# Substitutions in a minibinder against urease accessory protein UreE

The binder covers a surface of bacterial UreE formed by strands and loops rich in basic side chains, together with a neighbouring helical patch. The starting design is a minibinder of 90 residues. Structures and binding outcomes alike come from computation, and nothing here is measured.

Target sequence: MILVEKSLGNLGDAAWAERLADATIDLLELDQWQAQKNRFRLKTQAGAEVAVALERNSHLHDGDILSWDEASRTVIATRIHLKDVLVIQLDAMLANPAETLARTCFELGHALGNQHWPAVVKGTSVYVPLTVDRQVMASVMKTHAFVGITYDFRPGSAIIPYLAPHEARRLFGGADATPHSHVPTAPKHEPHQHVDAQGQTFTHVHDTPDPGQKHDHDHVH

Starting binder sequence: LKFDPKTDEVVFMLQGKKVDVRMDTKNDPEGGEEKEYYYPDSMIEDQKGELNFLDVTLDADGNVLIQYEQGEVSQSLKDQIVDVILEAMQ

Predicted structure:
């Protein structure tokens, strides 16, 4: 396992041009979700296992150099896959009668669900990552002809800053994430119902911290 | 256990493994949900020196979500790490 704590530079850097001229490039392929993380583990295309543990407030960019091996003249560098996003706007239909609004939102949700497209709803916007050709997505939107709904396509990089972490993972995490590929909820019913948390909340009941597991830590590093 | 106020980290041993948790936060910048999200990420070093990862999201409503898991992290270890995270946030 290769531990990477910082980027060494970028494939586009002039300082690397001479070394890269006859180097073997081994790629660490990242999706947009993984590229936002600063701690994770992946294999390169050549099968080298890389653990990334960057400093706080750091993240990798496309073409970042993670490792250079002088003996083999091999560079490990990132390749970040960027997806476009279908952005559906609902704001123009908000003035409709409640029955019409409810039916239209349900029909839109059903149409997206039938395609198995993951979606995130934020306010009056719906975000759907391009998992198929743009023309196919546009055709589905045209076929249903939802009145008062507009849409366009935007780069995924323009959308990620406005997403919560679990939303970003739903849209961009994993290859072709399904509606069930969002963050799993840890089961917490037994035996860890501590501190008299008797009522199940609507937020999936999870253990309160175990008071008997106090850890006076030496901060071992 | 508390997060170190300078580093926003806590380091401890669980089940013979070294666990390093870093806390991060994100606000919704467009004010859509207008919620602050807390997402501790855990780096877990096993006895062979292999690194495993567990990412947790804690929203402002107290929901606990596991967003990412890399390597073999047992359910018992996940539960204990989440318990430590929740305690350290108080």
């Amino acid at each position: 396992m290769i531990l990477v704590e910082k980027s060494l530079g970028n494939l586009g850097d002039a300082a690397w041009a001479e070394r890269l001229a006859d180097a073997t490039i081994d790629l660490l392929e990242l999706d947009q979700w993984q590229a936002q993380k600063n701690r994770f583990r992946l294999k390169t295309q050549a099968g080298a296992e890389v653990a990334v543990a960057l400093e706080r407030n750091s993240h990798l960019h496309d073409g970042d150099i993670l490792s250079w091996d002088e003996a083999s003249r091999t560079v490990i560098a990132t390749r970040i896959h960027l997806k476009d996003v279908l952005v559906i706007q609902l704001d123009a239909m908000l003035a409709n009668p409640a029955e019409t609004l409810a039916r239209t939102c349900f029909e839109l949700g059903h149409a997206l669900g039938n395609q198995h497209w993951p979606a995130v709803v934020k306010g009056t916007s719906v975000y759907v990552p391009l998992t198929v050709d743009r023309q196919v997505m546009a055709s589905v939107m045209k076929t249903h002809a939802f009145v008062g709904i507009t849409y366009d396509f935007r780069p995924g990089s323009a959308i990620i800053p406005y997403l919560a972490p679990h939303e970003a993972r739903r849209l961009f995490g994993g290859a072709d994430a399904t509606p069930h590929s969002h963050v799993p909820t840890a089961p917490k019913h037994e035996p860890h119902q501590h501190v008299d948390a008797q009522g199940q909340t609507f937020t999936h009941v999870h253990d309160t911290p175990d008071p008997g597991q106090k850890h006076d830590h030496d901060h071992v590093h | 256990l508390k997060f170190d106020p300078k580093t926003d980290e806590v380091v401890f041993m669980l089940q013979g493994k070294k666990v390093d948790v870093r806390m991060d936060t994100k606000n919704d910048p467009e004010g859509g949900e207008e919620k602050e999200y807390y997402y501790p990420d855990s780096m877990i070093e096993d006895q062979k020196g292999e690194l495993n990862f567990l990412d947790v999201t804690l929203d402002a409503d107290g929901n606990v979500l596991i967003q990412y898991e890399q390597g073999e992290v047992s359910q018992s270890l996940k539960d204990q790490i989440v318990d430590v995270i929740l305690e350290a946030m108080q």

Each trial applies substitutions to the incumbent, the best binder so far, and is compared with it. Substituted positions always belong to the binder.

## Trial 1: Phe12→Asn and Met43→Trp

Owing to Phe12→Asn and Met43→Trp, the complex is predicted to weaken greatly. Strand residue Met43 rests against target Arg39, whereas Phe12, on the first strand, has no stable target contact. The variant cannot be placed reliably. A bulky indole may crowd Arg39, or losing the phenyl ring may destabilize the binder, and the two effects are not separated.

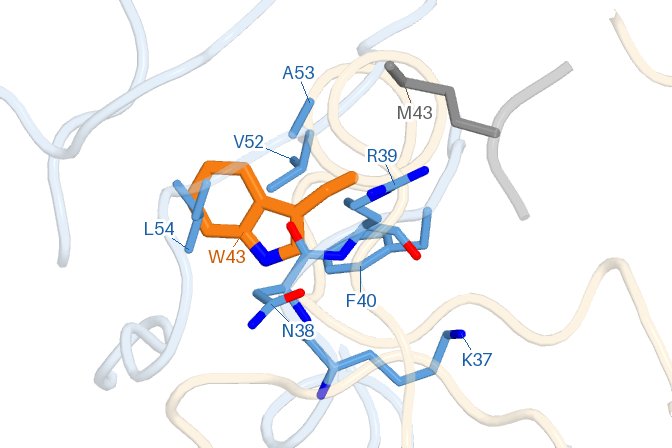
Met43→Trp laid onto the incumbent's pose near target Arg39 and Phe40, with the old side chain gray, the new one orange and target residues blue. The close-ups each come from a single predicted structure, whose polar contacts are dashed; the text counts only contacts that most of the models share.

## Trial 2: Asp28→Leu

Consider Asp28→Leu, which sharply worsens predicted binding. Asp28, on the third strand, forms a salt bridge with target Lys122. Leucine cannot pair with that charge, and no dependable pose emerges, suggesting that the starting arrangement relies on the bridge.

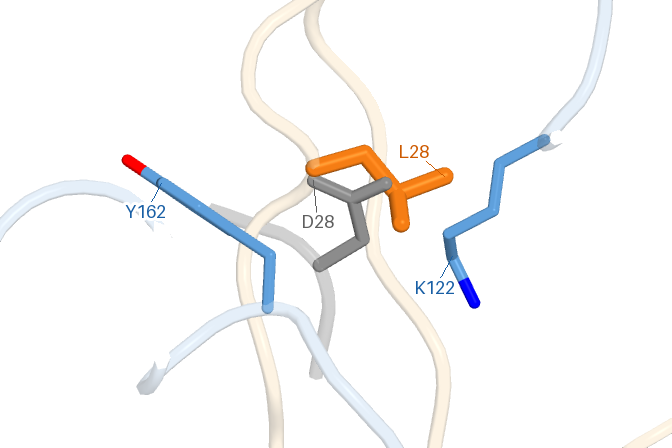
Asp28→Leu with target Lys122 and Tyr162.

## Trial 3: Phe12→His and Gln90→Tyr

With Phe12→His and Gln90→Tyr included, the binder is expected to fall far short of the incumbent. Neither Phe12 nor the terminal Gln90 steadily touches UreE, so contacts do not explain why the pose becomes uncertain. Both polar replacements of Phe12 fare badly, hinting at a role in folding, although neither is tested alone.

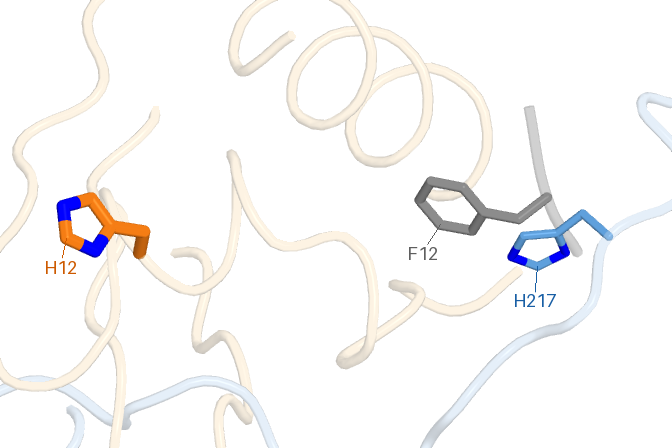
Phe12→His laid onto the incumbent's pose, with target His217.

## Trial 4: Asp83→Lys

Once Asp83→Lys is introduced, binding is expected to increase relative to the incumbent. Neither side chain at this helix position holds a target contact, so the effect is presumably indirect, perhaps through the binder's charge balance. The pose shifts: binder Asp28 leaves target Lys122, while binder Tyr68 reaches target Trp33 and the backbone of Arg41. This variant becomes the incumbent, and Lys83 is carried forward.

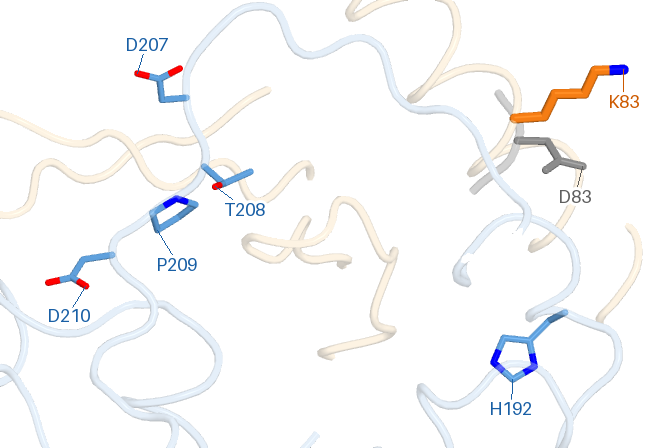
Asp83→Lys with target His192, Asp207 and Asp210.

## Trial 5: Val64→Ile and Gln67→Tyr

Predicted binding after Val64→Ile and Gln67→Tyr is greatly reduced. Loop residue Val64 has no lasting partner on UreE, but Gln67, on the seventh strand, lies against target His166 and makes a backbone hydrogen bond to Arg169. No credible complex is obtained. Tyrosine may fit poorly beside that target helix, though the isoleucine could also contribute.

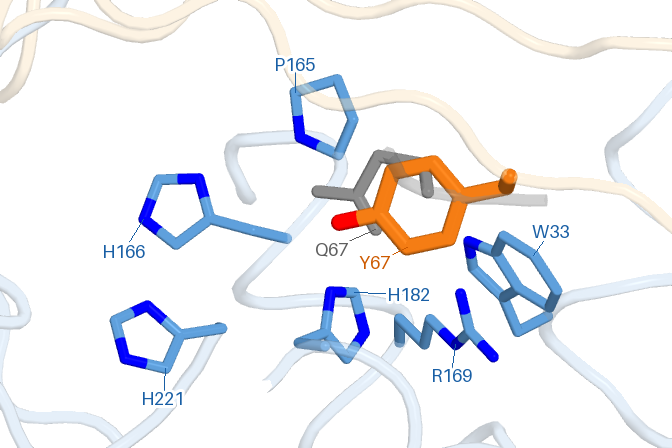
Gln67→Tyr laid onto the incumbent's pose, with target Pro165, His166 and Arg169.

## Trial 6: Met23→Lys and Ile66→Asp

The computed effect of Met23→Lys and Ile66→Asp on binding is essentially null. Loop position 23 keeps its backbone hydrogen bond to target Arg56, which needs no particular side chain. Strand residue Ile66 only grazes target Arg169 and His182, whereas aspartate forms a salt bridge with Arg169. The shifted pose also restores the bridge from binder Asp28 to target Lys122, yet these additions bring no net benefit, and the incumbent stays.

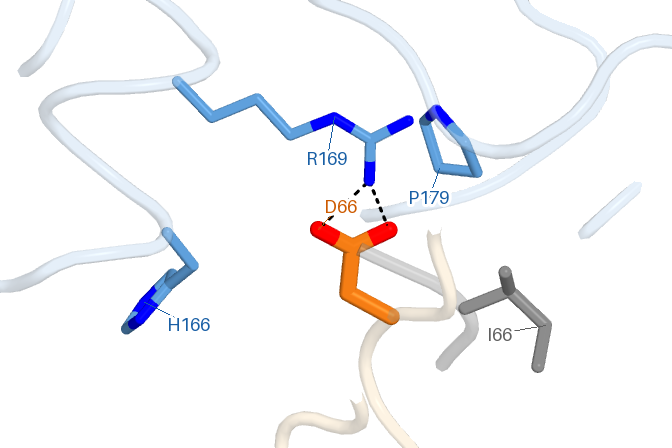
Ile66→Asp with target His166 and Arg169, the old binder laid onto the new pose.

## Trial 7: Tyr68→Phe

Owing to Tyr68→Phe, the modelled complex weakens severely. Tyr68, on the seventh strand, contacts target Trp33, Lys37 and Phe40 and hydrogen-bonds to the Arg41 backbone. Phenylalanine keeps the ring but lacks the hydroxyl, and the binder no longer settles into a clear position. The polar group therefore appears important here.

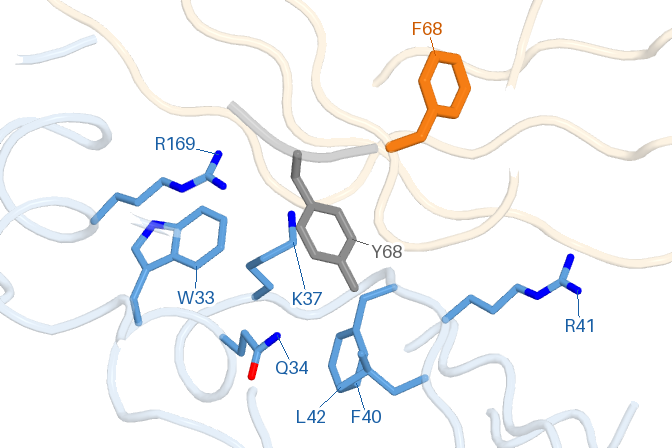
Tyr68→Phe laid onto the incumbent's pose, with target Trp33, Lys37, Phe40 and Arg41.

## Trial 8: Tyr39→Leu

Consider Tyr39→Leu, which is predicted to make binding much worse. The binder's loop residue Tyr39 sits against target Pro165, and the leucine variant lacks a trustworthy pose. Aromatic faces stack well on proline rings, an interaction that a branched aliphatic side chain probably cannot reproduce.

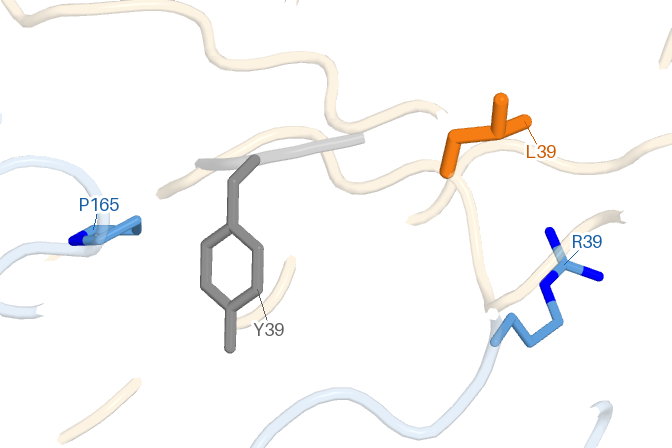
Tyr39→Leu laid onto the incumbent's pose, with target Arg39 and Pro165.

## Trial 9: Asp28→Leu

With Asp28→Leu included, now alongside Lys83, the binder is expected to track the incumbent closely. Asp28 has no steady target partner in this incumbent, which may explain why replacing it costs less than in trial 2. Leucine meets target Ala164 in a shifted pose, but gives no clear advantage and is not retained.

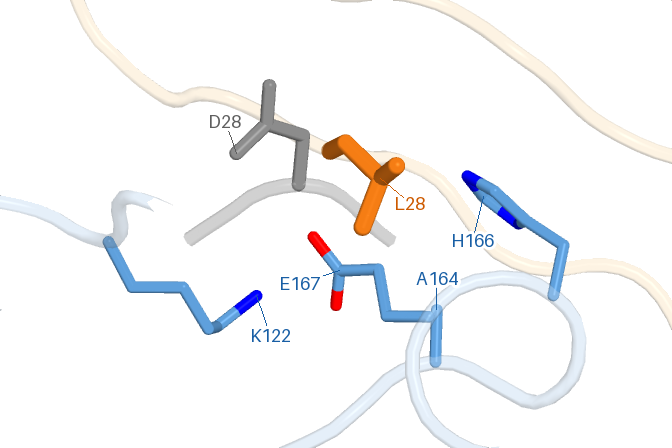
Asp28→Leu with target Lys122 and Ala164, the old binder laid onto the new pose.

## Trial 10: Lys26→Arg and Tyr37→Gln

Once Lys26→Arg and Tyr37→Gln are introduced, binding is expected to drop far below that of the incumbent. Of these two strand residues, Lys26 brushes target Pro161 and Leu163, while Tyr37 covers target Ala164 and Pro165. Neither replacement holds a contact. As the pose shifts, binder Arg22 loses its hydrogen bond to the target Leu54 backbone, and binder Tyr68 leaves target Trp33. Lost aromatic packing is a plausible cause, but is not isolated.

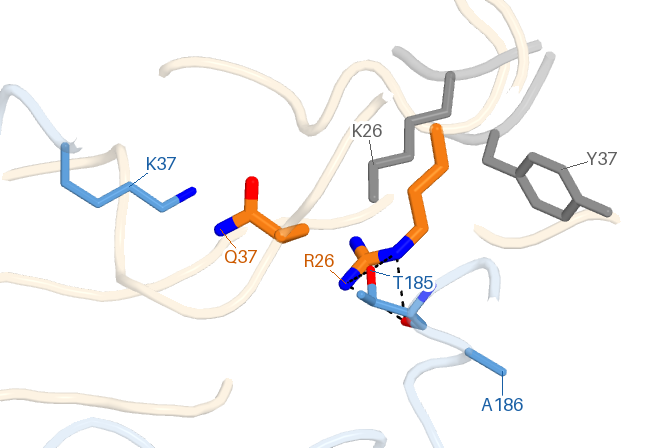
Tyr37→Gln and Lys26→Arg with target Lys37, Thr185 and Ala186, the old binder laid onto the new pose.

## Trial 11: Lys26→Met

Predicted binding after Lys26→Met is reduced. Lysine's glancing contacts with target Pro161 and Leu163 give way to methionine packing against target Trp33 and Gln36, in a different pose. The lysine may help select the binder's orientation despite touching so little.

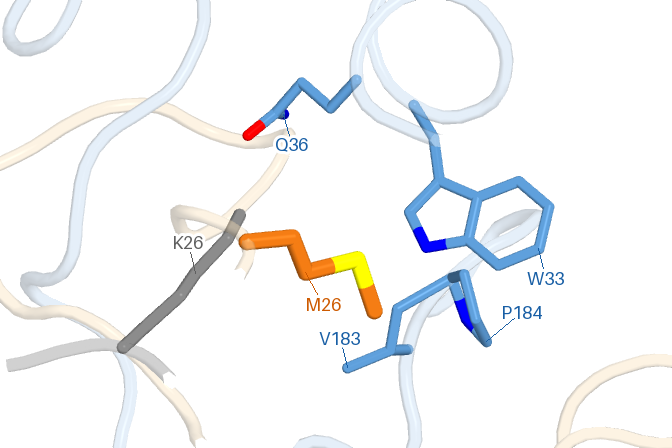
Lys26→Met with target Trp33 and Gln36, the old binder laid onto the new pose.

## Trial 12: Phe53→Trp

The computed effect of Phe53→Trp on binding is strongly unfavorable. Phe53, on the sixth strand, nestles among target Arg39, Phe40, Arg41 and Ala51. With tryptophan, the placement of the binder becomes uncertain, suggesting that this site accommodates a phenyl ring but not the larger indole.

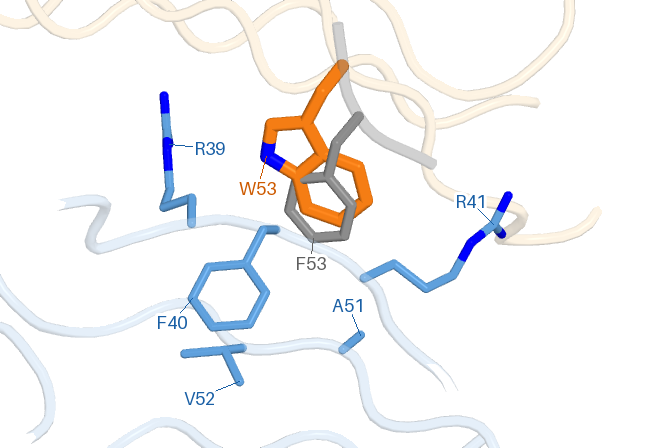
Phe53→Trp with target Arg39, Phe40, Arg41 and Ala51.

## Trial 13: Lys26→Gly and Glu50→Trp

Owing to Lys26→Gly and Glu50→Trp, the complex is predicted to weaken greatly. The binder adopts another pose, in which Gly26 has no steady contact and Trp50, like the glutamate before it, only skims target Met1 and Arg41. Glycine may loosen its strand, and tryptophan removes a negative charge from the sixth strand near Arg41. Either could be responsible.

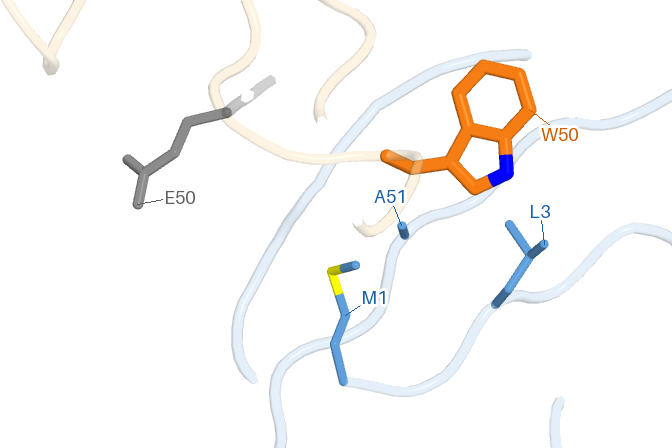
Glu50→Trp with target Met1, Leu3 and Ala51, the old binder laid onto the new pose.

## Trial 14: Asp28→Leu and Ile66→Asp

Consider Asp28→Leu with Ile66→Asp, a pair that improves predicted binding. Where Asp28 has no stable contact, leucine lies against target Tyr162, Leu163 and Ala164. Asp66 replaces isoleucine's marginal contacts with packing against target His166 and a salt bridge to Arg169. In the shifted pose, binder Asp8 makes a backbone hydrogen bond to target Arg56, binder Lys26 bonds to the target Ile160 backbone, and binder Leu65 meets target His166.

Leu28 brings no gain in trial 9, nor does Asp66 with Lys23 in trial 6, so the two may cooperate in seating the binder on the helical patch. Both are carried forward in the new incumbent.

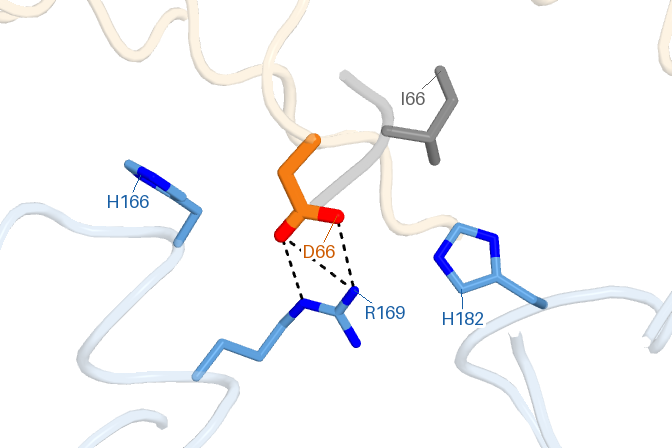
Ile66→Asp with target His166, Arg169 and His182, the old binder laid onto the new pose.

## Trial 15: Arg22→Trp

With Arg22→Trp included, the binder is expected to roughly match the incumbent. Arg22, on the second strand, hydrogen-bonds to target Asn38 and the Leu54 backbone, but presses against the like charges of target Arg39 and Arg56. Tryptophan contacts Asn38 and both arginines with neither those bonds nor that repulsion. Binder Asp24 and Asp41 also gain salt bridges to target Arg56 and Lys37, respectively. Gains and losses seem to cancel, and Arg22 stays.

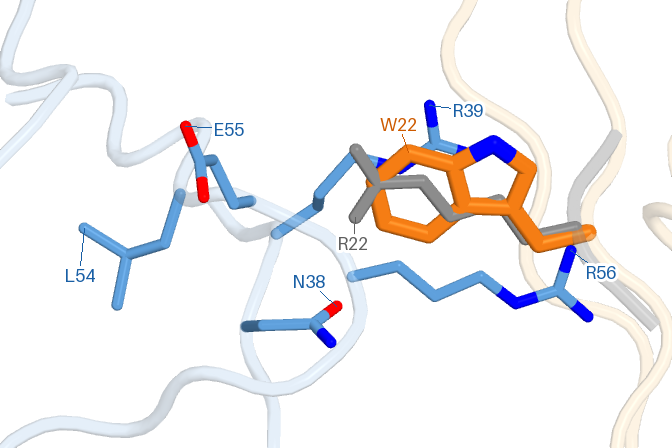
Arg22→Trp with target Asn38, Arg39, Leu54 and Arg56.

## Trial 16: Tyr68→Ser

Once Tyr68→Ser is introduced, binding is expected to stay about level. In this incumbent, Tyr68 leans on target Trp33 and Arg169. Serine gives up Trp33 but still touches Arg169 and hydrogen-bonds to it as the pose adjusts. Together with trial 7, this suggests that the hydroxyl matters more than the ring, although the incumbents differ. Tyr68 is kept.

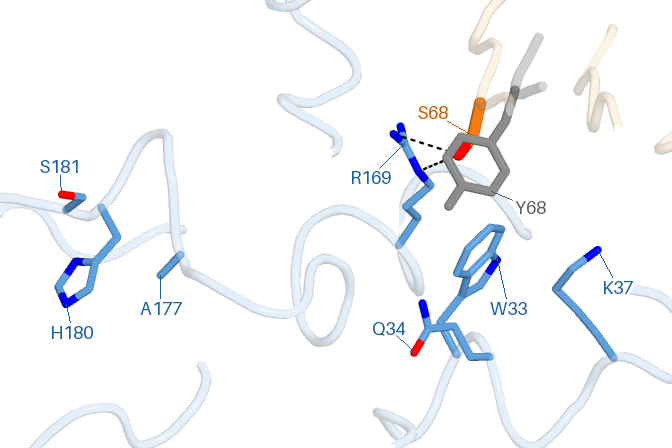
Tyr68→Ser with target Trp33 and Arg169.

## Trial 17: Asp20→Asn

Predicted binding after Asp20→Asn is about unchanged. Strand residue Asp20 engages target Arg39 through a backbone hydrogen bond and a salt bridge. Asparagine preserves the first and replaces the second with a hydrogen bond, so the charge appears dispensable. The incumbent is retained.

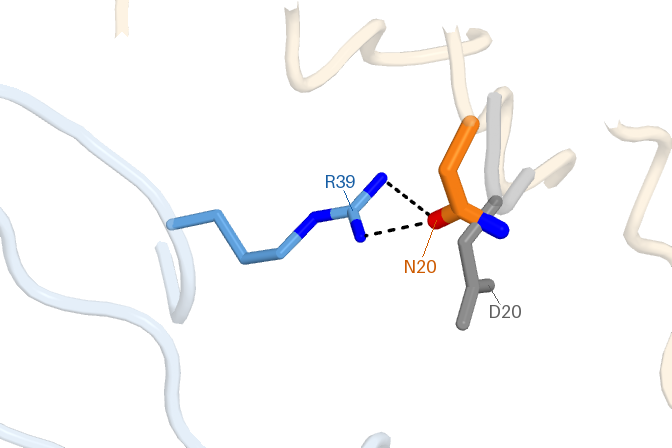
Asp20→Asn with target Arg39.

## The design with Asp28→Leu, Ile66→Asp and Asp83→Lys

The best design overall is that of trial 14, which is predicted to bind far better than the start and has a confidently modelled interface.

Final binder sequence: LKFDPKTDEVVFMLQGKKVDVRMDTKNLPEGGEEKEYYYPDSMIEDQKGELNFLDVTLDADGNVLDQYEQGEVSQSLKDQIVKVILEAMQ

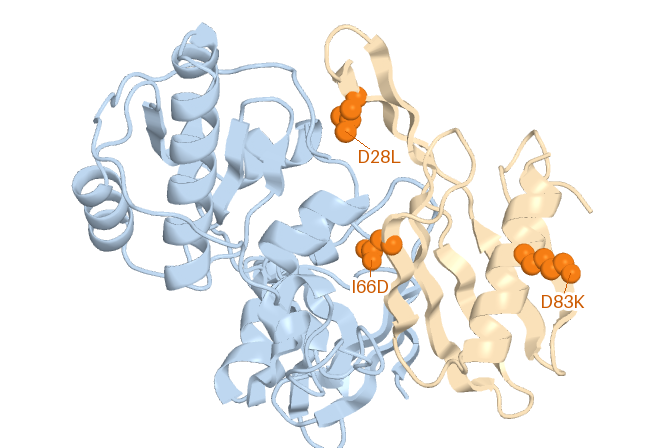
The whole final complex, with UreE pale blue, the binder pale orange and its substituted Leu28, Asp66 and Lys83 as orange spheres.

On UreE's basic strands and loops, the predictions favor binder Phe53 against target residues 39 to 41. Around it, binder Asp20, Asp41, Glu50 and Asp55 meet target Arg39, Arg41 and Lys37, although a neutral amide suffices at position 20. Backbone hydrogen bonds hold target Arg56, and binder position 22 accepts arginine or tryptophan.

On the helical patch, the predictions favor hydrophobic Leu28 together with acidic Asp66, facing target residues 162 to 164 and Arg169, respectively. They also favor an aromatic ring at binder position 39 and probably 37, lysine at 26, a hydroxyl at 68 and, outside the interface, lysine at 83.

The predictions argue against enlarging binder Phe53, making position 68 purely nonpolar, or removing Asp28 while its salt bridge appears to support the pose. Bulky aromatics at binder positions 43, 50 and 67 and polar residues at 12 also look unfavorable, although that evidence comes only from paired substitutions.